# Side-chain swaps in a minibinder against IceA2

The target was the IceA2 protein of Helicobacter pylori, or possibly one domain of it.

Target sequence: MAVVVKVVNGKIQEFENGSYKRTYGSNIVAADTDGHIVAAVTAKGKVEEYENGIHKRTYGSNAVKVQVSGGIVAVTTSKGKVEEYKNGIHKRTY

Starting binder sequence: LEEIKRRLQSTMGRLSPAILDLAHRIDDDEDAGDDAAVAYYRAPYERLKAEARRLQRILDRLNA

Predicted structure:
């Protein structure tokens, strides 16, 4: 099962095995998924985490990029640092 | 069976933006330090998320 997301007109478009599933989010500038959760960066510099198109939590600040793997959300900040979160809890910065 | 799935997916499609609107309102109220407003909007936010989880469990069983 391949889950892919893309950002179109400030919203997240989610596809499953190439088939459109749903659109959600608002003011989104970047997003990524590990196939289970979707993490997105908003224009406000926050990270919004979703599961099945439903908002779970918001965290972070000054975010510009996000990468998701194995339930870990790696947030790149405007200062060039990476902040790792799991289940919304900061784990490390480097 | 497919009609039931479509109706559940349609309901989920309406819940998602409603939940997100409340999430954004809560985030704004937190930024403003308005603890009373945060508490006020968190209740319906949590209620709608619980409903979305319930509907998702039904969809998962139908897709098994």
């Amino acid at each position: 099962m391949a889950v892919v997301v893309k950002v179109v007109n400030g919203k997240i478009q989610e596809f499953e095995n190439g088939s459109y599933k749903r659109t959600y989010g608002s003011n989104i500038v970047a997003a990524d998924t590990d196939g289970h959760i979707v993490a997105a960066v908003t224009a406000k510099g926050k990270v919004e985490e979703y599961e099945n198109g439903i908002h779970k939590r918001t965290y972070g600040s000054n975010a510009v990029k996000v990468q998701v793997s194995g339930g870990i959300v790696a947030v790149t900040t405007s200062k060039g640092k990476v902040e790792e979160y799991k289940n919304g809890i900061h784990k490390r910065t480097y | 069976l497919e009609e039931i799935k479509r109706r559940l997916q349609s309901t989920m499609g309406r819940l998602s933006p409603a939940i997100l609107d409340l999430a954004h309102r809560i985030d704004d109220d937190e930024d403003a330090g308005d603890d009373a407003a945060v508490a006020y909007y968190r209740a319906p936010y949590e209620r709608l998320k619980a409903e979305a989880r319930r509907l998702q469990r039904i969809l998962d069983r139908l897709n098994a």

Every structure and binding effect described here was computed, not measured.

The starting design, a 64-residue minibinder, laid two helices across the target's strands and loops. On helix 1, M12 and I19 rested on target I54, and S16 hydrogen-bonded to the backbone of target G53. Binder L20 nestled against target G25, Y50 and H55, while A23 touched target H55 and H24 hydrogen-bonded to target E48. Farther along, binder D27 and D31 each formed salt bridges with target K44 and K46, and D28 paired with target K44.

On helix 2, Y45 leaned on target H55 and hydrogen-bonded to it, and K49 bonded to the backbone of target K56. Binder A52 met target I54, and binder Q56 met target N52. Each design below applied its swaps to the running best, initially this starting binder.

## 1. S16V+Q56E

Under S16V+Q56E, predicted affinity for the target went down sharply. Valine lacks the hydroxyl with which S16 could bond to the backbone of target G53, and glutamate put a charge where neutral Q56 had touched target N52. The variant could not be placed reliably on the target, and either swap might have been responsible. The starting design remained the running best.

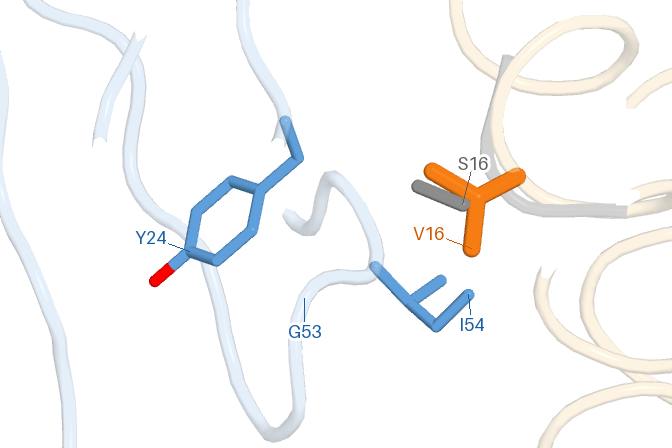
S16V laid onto the earlier pose near target Y24, G53 and I54, with the old side chain gray, the new one orange and target residues blue. The close-ups each come from a single predicted structure, whose polar contacts are dashed; a bond that most other predictions lack is treated as absent in the text.

## 2. I19V+R53F

Due to I19V+R53F, the modelled interaction was reinforced. The shorter valine gave up the contact of I19 with target I54 and only grazed target H55. On helix 2, R53 had held no steady contact, whereas F53 lay against target E51, I54 and K56. An aromatic ring can cover both a hydrophobic side chain and the carbon stems of charged ones, although this design alone could not divide the credit. Both swaps were carried forward.

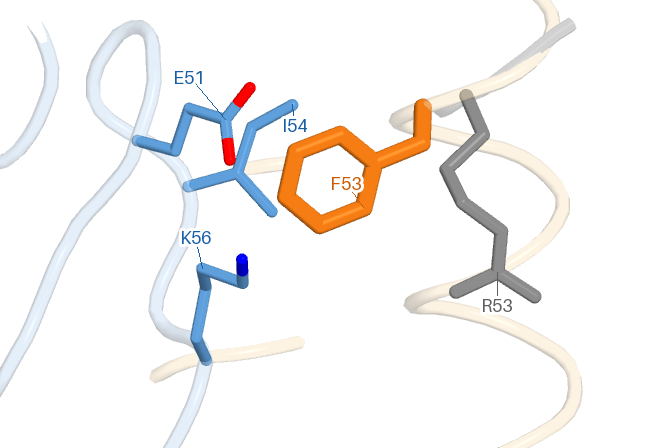
R53F with target E51, I54 and K56.

## 3. V19E

In comparison to the running best, the binder carrying V19E showed a large loss of predicted affinity. V19 had only brushed target H55, yet with glutamate there, no dependable binding arrangement emerged. A charge so near hydrophobic target I54 may have been costly to remove from water. V19 stayed.

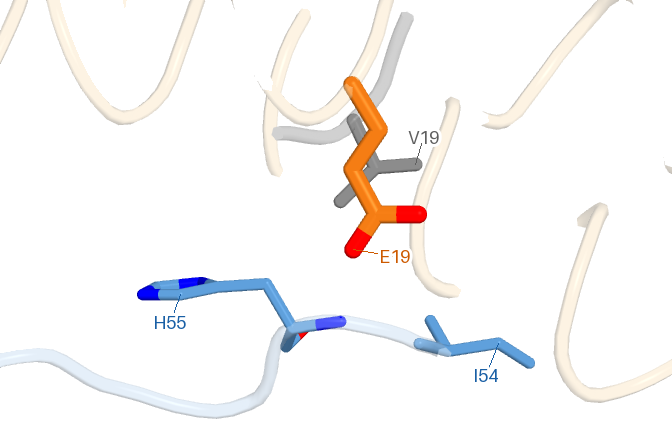
V19E laid onto the earlier pose, beside target I54 and H55.

## 4. A52M

For A52M, the computed binding verdict was strongly unfavorable. The methyl group of binder A52 had sat directly against target I54, and the methionine variant had no trustworthy pose. The longer side chain probably needed more room than the gap offered, and the swap was dropped.

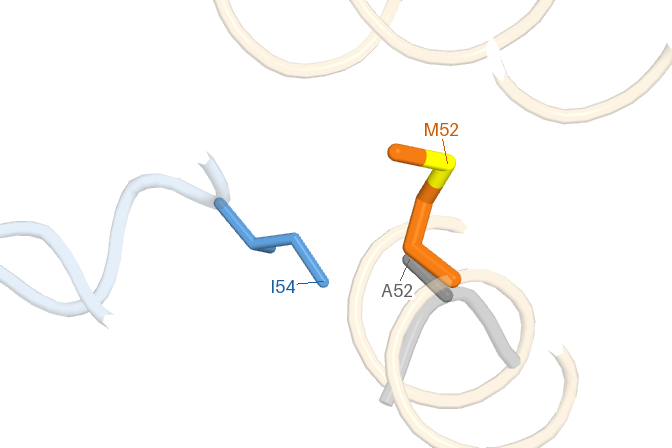
A52M next to target I54.

## 5. L20M

The predicted effect of L20M was that binding got much weaker. Leucine had fitted against target G25, Y50 and H55, but with methionine the binder's placement became uncertain. Both residues are hydrophobic and similar in size, which suggested that leucine's branched shape mattered. L20 was retained.

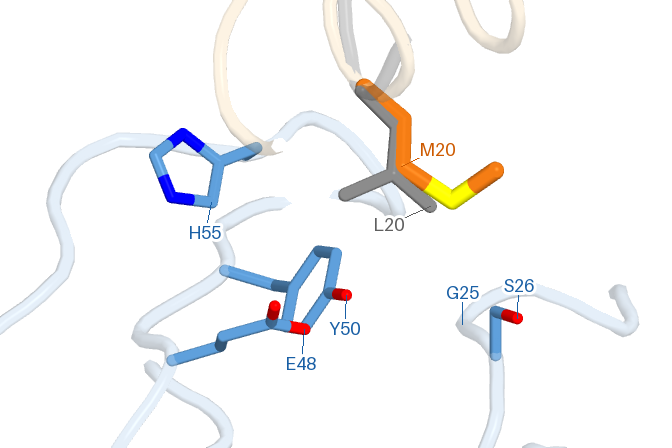
L20M laid onto the earlier pose, among target G25, S26, E48, Y50 and H55.

## 6. M12V

Under M12V, computed affinity for the target held roughly steady. Methionine had reached target I54, while the shorter valine made no lasting contact. That touch apparently contributed little, or its loss was offset elsewhere. The running best kept M12.

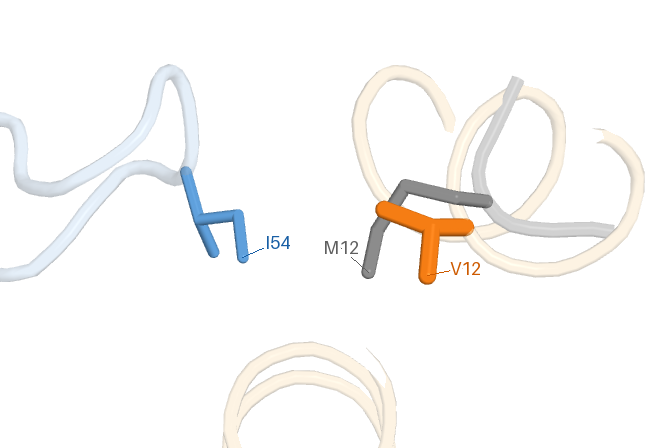
M12V near target I54.

## 7. A23W

Due to A23W, the predicted interaction was severely undermined. Binder A23 had lain close against target H55, and no convincing complex was obtained with tryptophan. The bulky double ring plausibly kept helix 1 from settling onto the surface. The swap was discarded.

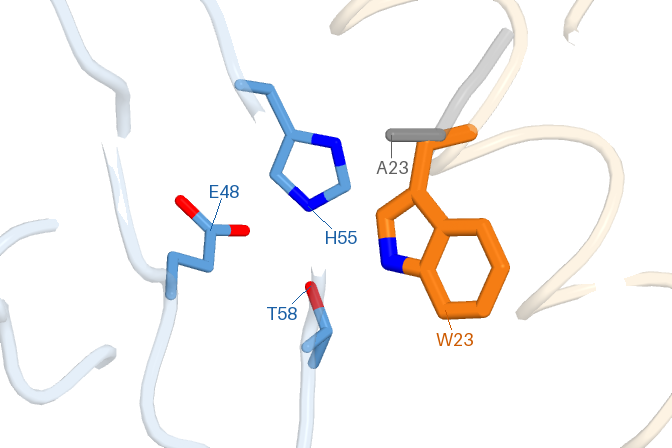
A23W with target E48, H55 and T58.

## 8. E30R

In comparison to the running best, the binder carrying E30R showed a large gain in predicted affinity. Neither residue touched the target steadily, so contacts did not explain the result. Position 30 lay in an acidic run from binder D27 to D31, where a positive charge may have eased repulsion and steadied the helix. This design became the running best.

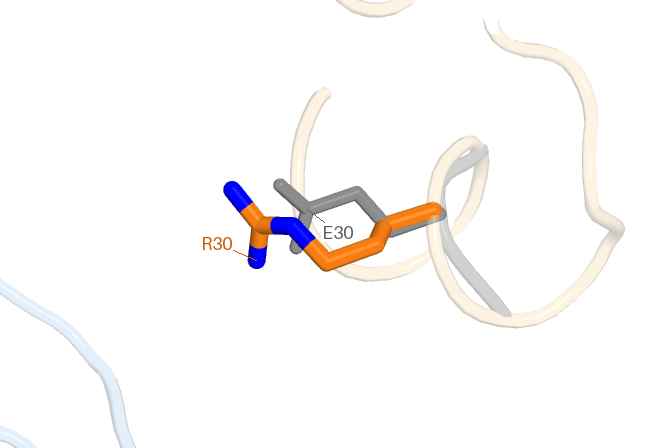
E30R, with no target residue close enough to be drawn.

## 9. D31K

For D31K, the modelled binding verdict was very unfavorable. Aspartate had formed salt bridges with target K44 and K46, and the variant found no reliable seat. Facing two lysines with a third presumably turned attraction into repulsion. D31 stayed.

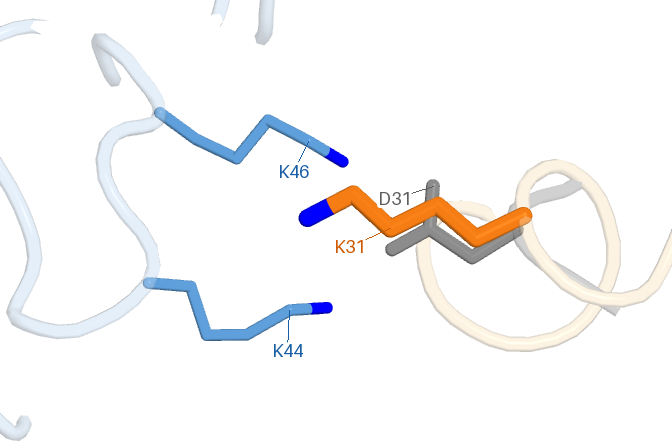
D31K laid onto the earlier pose, near target K44 and K46.

## 10. D27T+D28W

The expected effect of D27T+D28W was that binding got far weaker. Binder D27 had paired with target K44 and K46, and D28 with target K44. Neither replacement can form a salt bridge, and the variant's position on the target was unresolved. Lost charge pairing was a likely cause, though the two swaps could not be judged separately. Neither was kept.

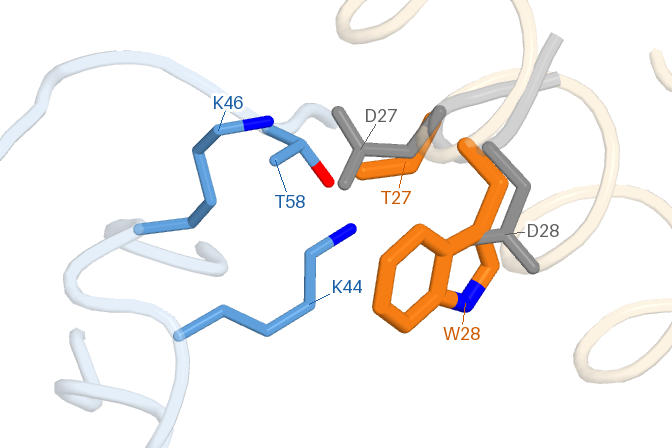
D27T+D28W laid onto the earlier pose, with target K44, K46 and T58.

## 11. L20M+H24E

Under L20M+H24E, predicted affinity went down steeply. The pair replaced the leucine lying against target G25, Y50 and H55 and the histidine bonded to target E48, leaving no credible pose. Glutamate might have repelled target E48, but L20M alone had already been very damaging, so the cost of H24E remained unknown. The running best was unchanged.

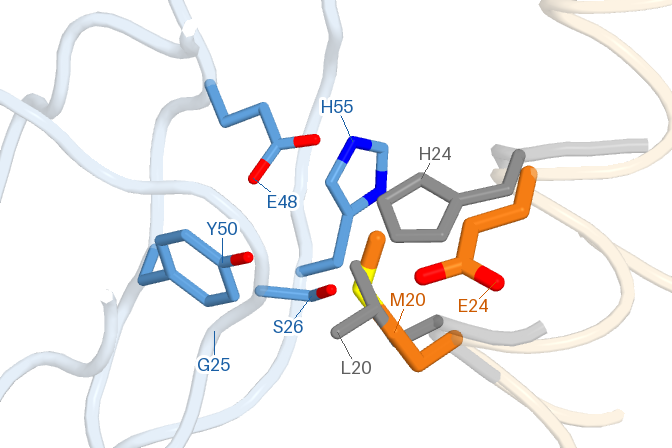
L20M+H24E with target G25, S26, E48, Y50 and H55.

## 12. D31I

Due to D31I, the computed interaction was greatly undermined. Isoleucine could not reproduce the salt bridges to target K44 and K46, and the bound arrangement was again in doubt. Since both a neutral and a positive replacement fared badly, the negative charge itself seemed important. D31 was retained.

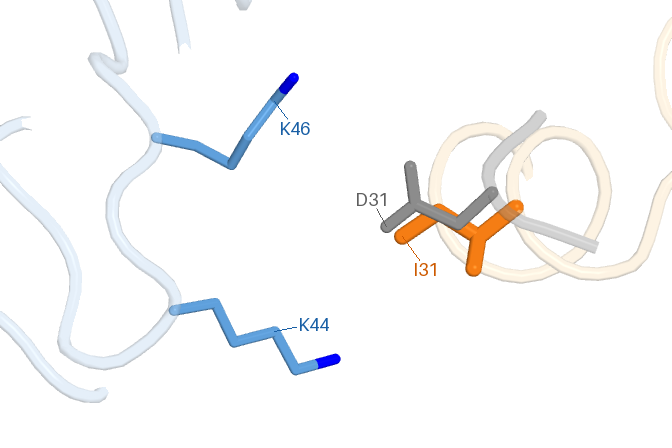
D31I beside target K44 and K46.

## 13. K49E

Compared with the running best, the binder carrying K49E showed a major loss of modelled affinity. Binder K49 had hydrogen-bonded to the backbone of target K56, whereas the variant could not be positioned with confidence. Lysine can donate a hydrogen bond to a backbone carbonyl and charged glutamate cannot, which may explain the loss. The swap was set aside.

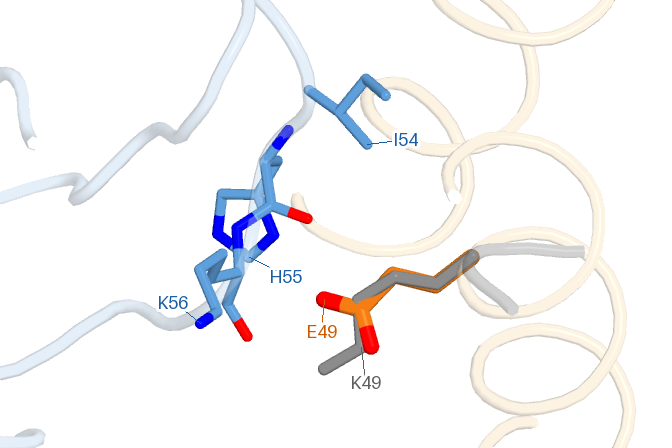
K49E with target I54, H55 and K56.

## 14. M12I

For M12I, the predicted binding verdict was favorable. Like valine earlier, isoleucine gave up methionine's contact with target I54 and gained no steady replacement. Because valine had been neutral, the contacts did not account for this gain. Isoleucine's extra carbon may have suited the binder's own packing or helix better. M12I joined the running best.

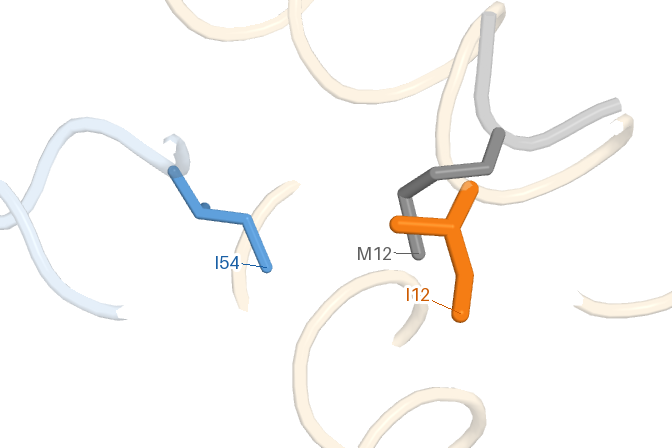
M12I near target I54.

## 15. R47L

The computed effect of R47L was that binding got weaker. Neither side chain at this helix 2 position engaged the target consistently, so the interface offered no direct explanation. Arginine may have helped balance the binder's many acidic residues. R47 stayed.

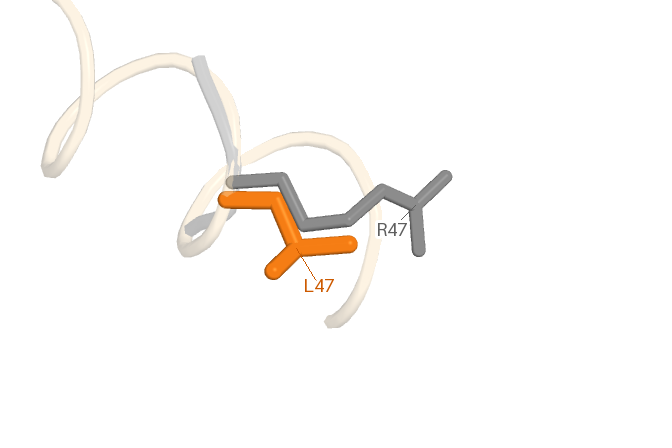
R47L, with no target residue near enough to be shown.

## 16. D29A

Under D29A, predicted affinity for the target went up. Position 29 had no stable target contact before or after, suggesting an indirect cause. Alanine favors helices more than aspartate does, and it removed a charge from the binder's crowded acidic stretch, so either effect could have helped. D29A was carried forward.

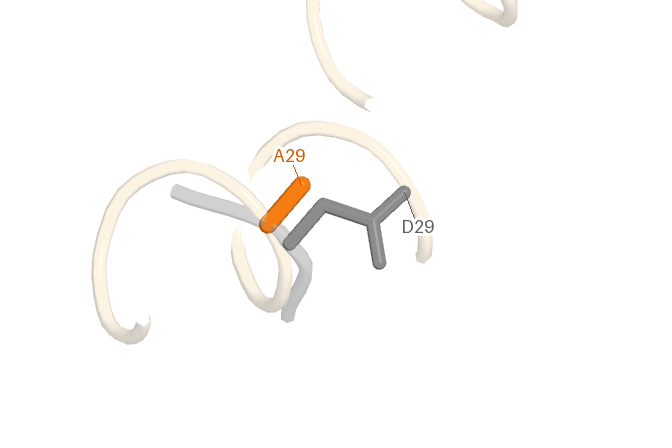
D29A, with no target residue within drawing range.

## 17. L20N

Due to L20N, the modelled interaction was badly undermined. In place of leucine's packing against target G25, Y50 and H55, asparagine hydrogen-bonded to the backbone of target G53 and H55. Binder V19 gained a contact with target I54, while binder S16 lost its bond to target G53. The new contacts apparently could not replace a well-fitted hydrophobic group, in keeping with the shape preference suggested by L20M. L20 remained.

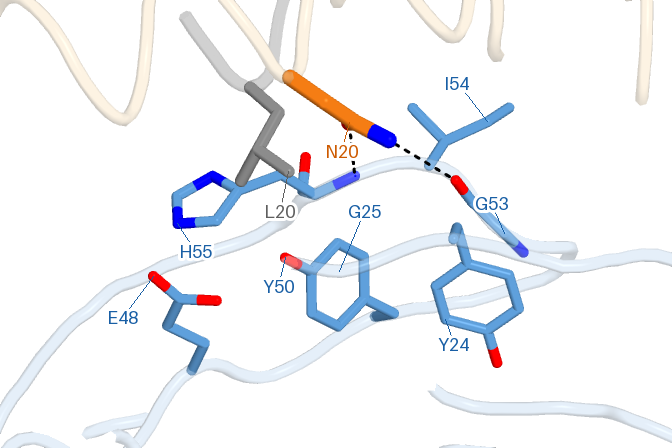
L20N among target Y24, G25, E48, Y50, G53, I54 and H55.

## 18. F53R

In comparison to the running best, the binder carrying F53R showed a loss of predicted affinity. The restored arginine touched target I54 and hydrogen-bonded to the backbone of target I54 and H55, but lacked the ring's contacts with target E51 and K56. This reversal isolated one swap from design 2 and supported a real contribution from phenylalanine, probably through broader packing. F53 was kept.

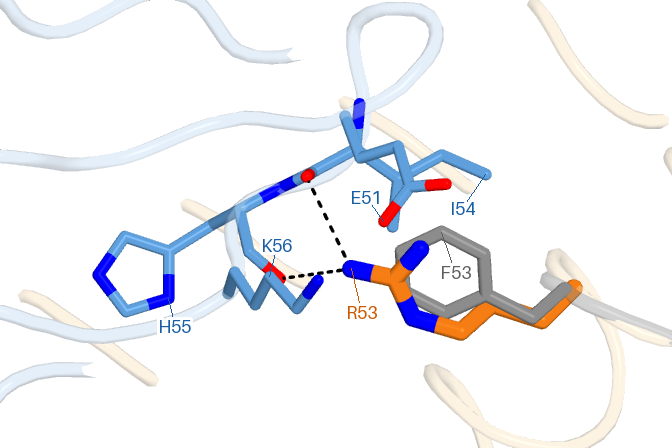
F53R with target E51, I54, H55 and K56.

## The overall best and what IceA2 wants from a binder

Design 16 was the overall best. It carried M12I+I19V+D29A+E30R+R53F, had a confidently modelled interface, and was predicted to bind far better than the start.

Final binder sequence: LEEIKRRLQSTIGRLSPAVLDLAHRIDDARDAGDDAAVAYYRAPYERLKAEAFRLQRILDRLNA

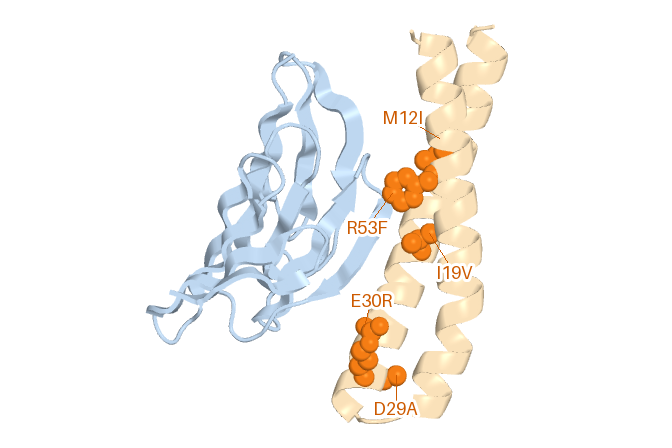
The final complex, with the target pale blue, the binder pale orange and side chains that differ from the start as orange spheres.

The predictions favored a close fit around target I54 and H55: leucine at binder position 20, phenylalanine at 53, and small alanines at 23 and 52. They also favored acidic side chains facing target K44 and K46, at binder position 31 and at 27 and 28, which were tested only together. Binder K49 was preferred for its place by the target backbone. Binder S16, H24, Y45 and Q56 completed the interface, though none was varied alone.

Away from steady contact, the predictions favored isoleucine at binder position 12, alanine at 29, and arginine at 30 and 47. They argued against bulk at 23 or 52, glutamate at 19 or 49, methionine or asparagine at 20, and giving up the negative charges opposite the target's two lysines.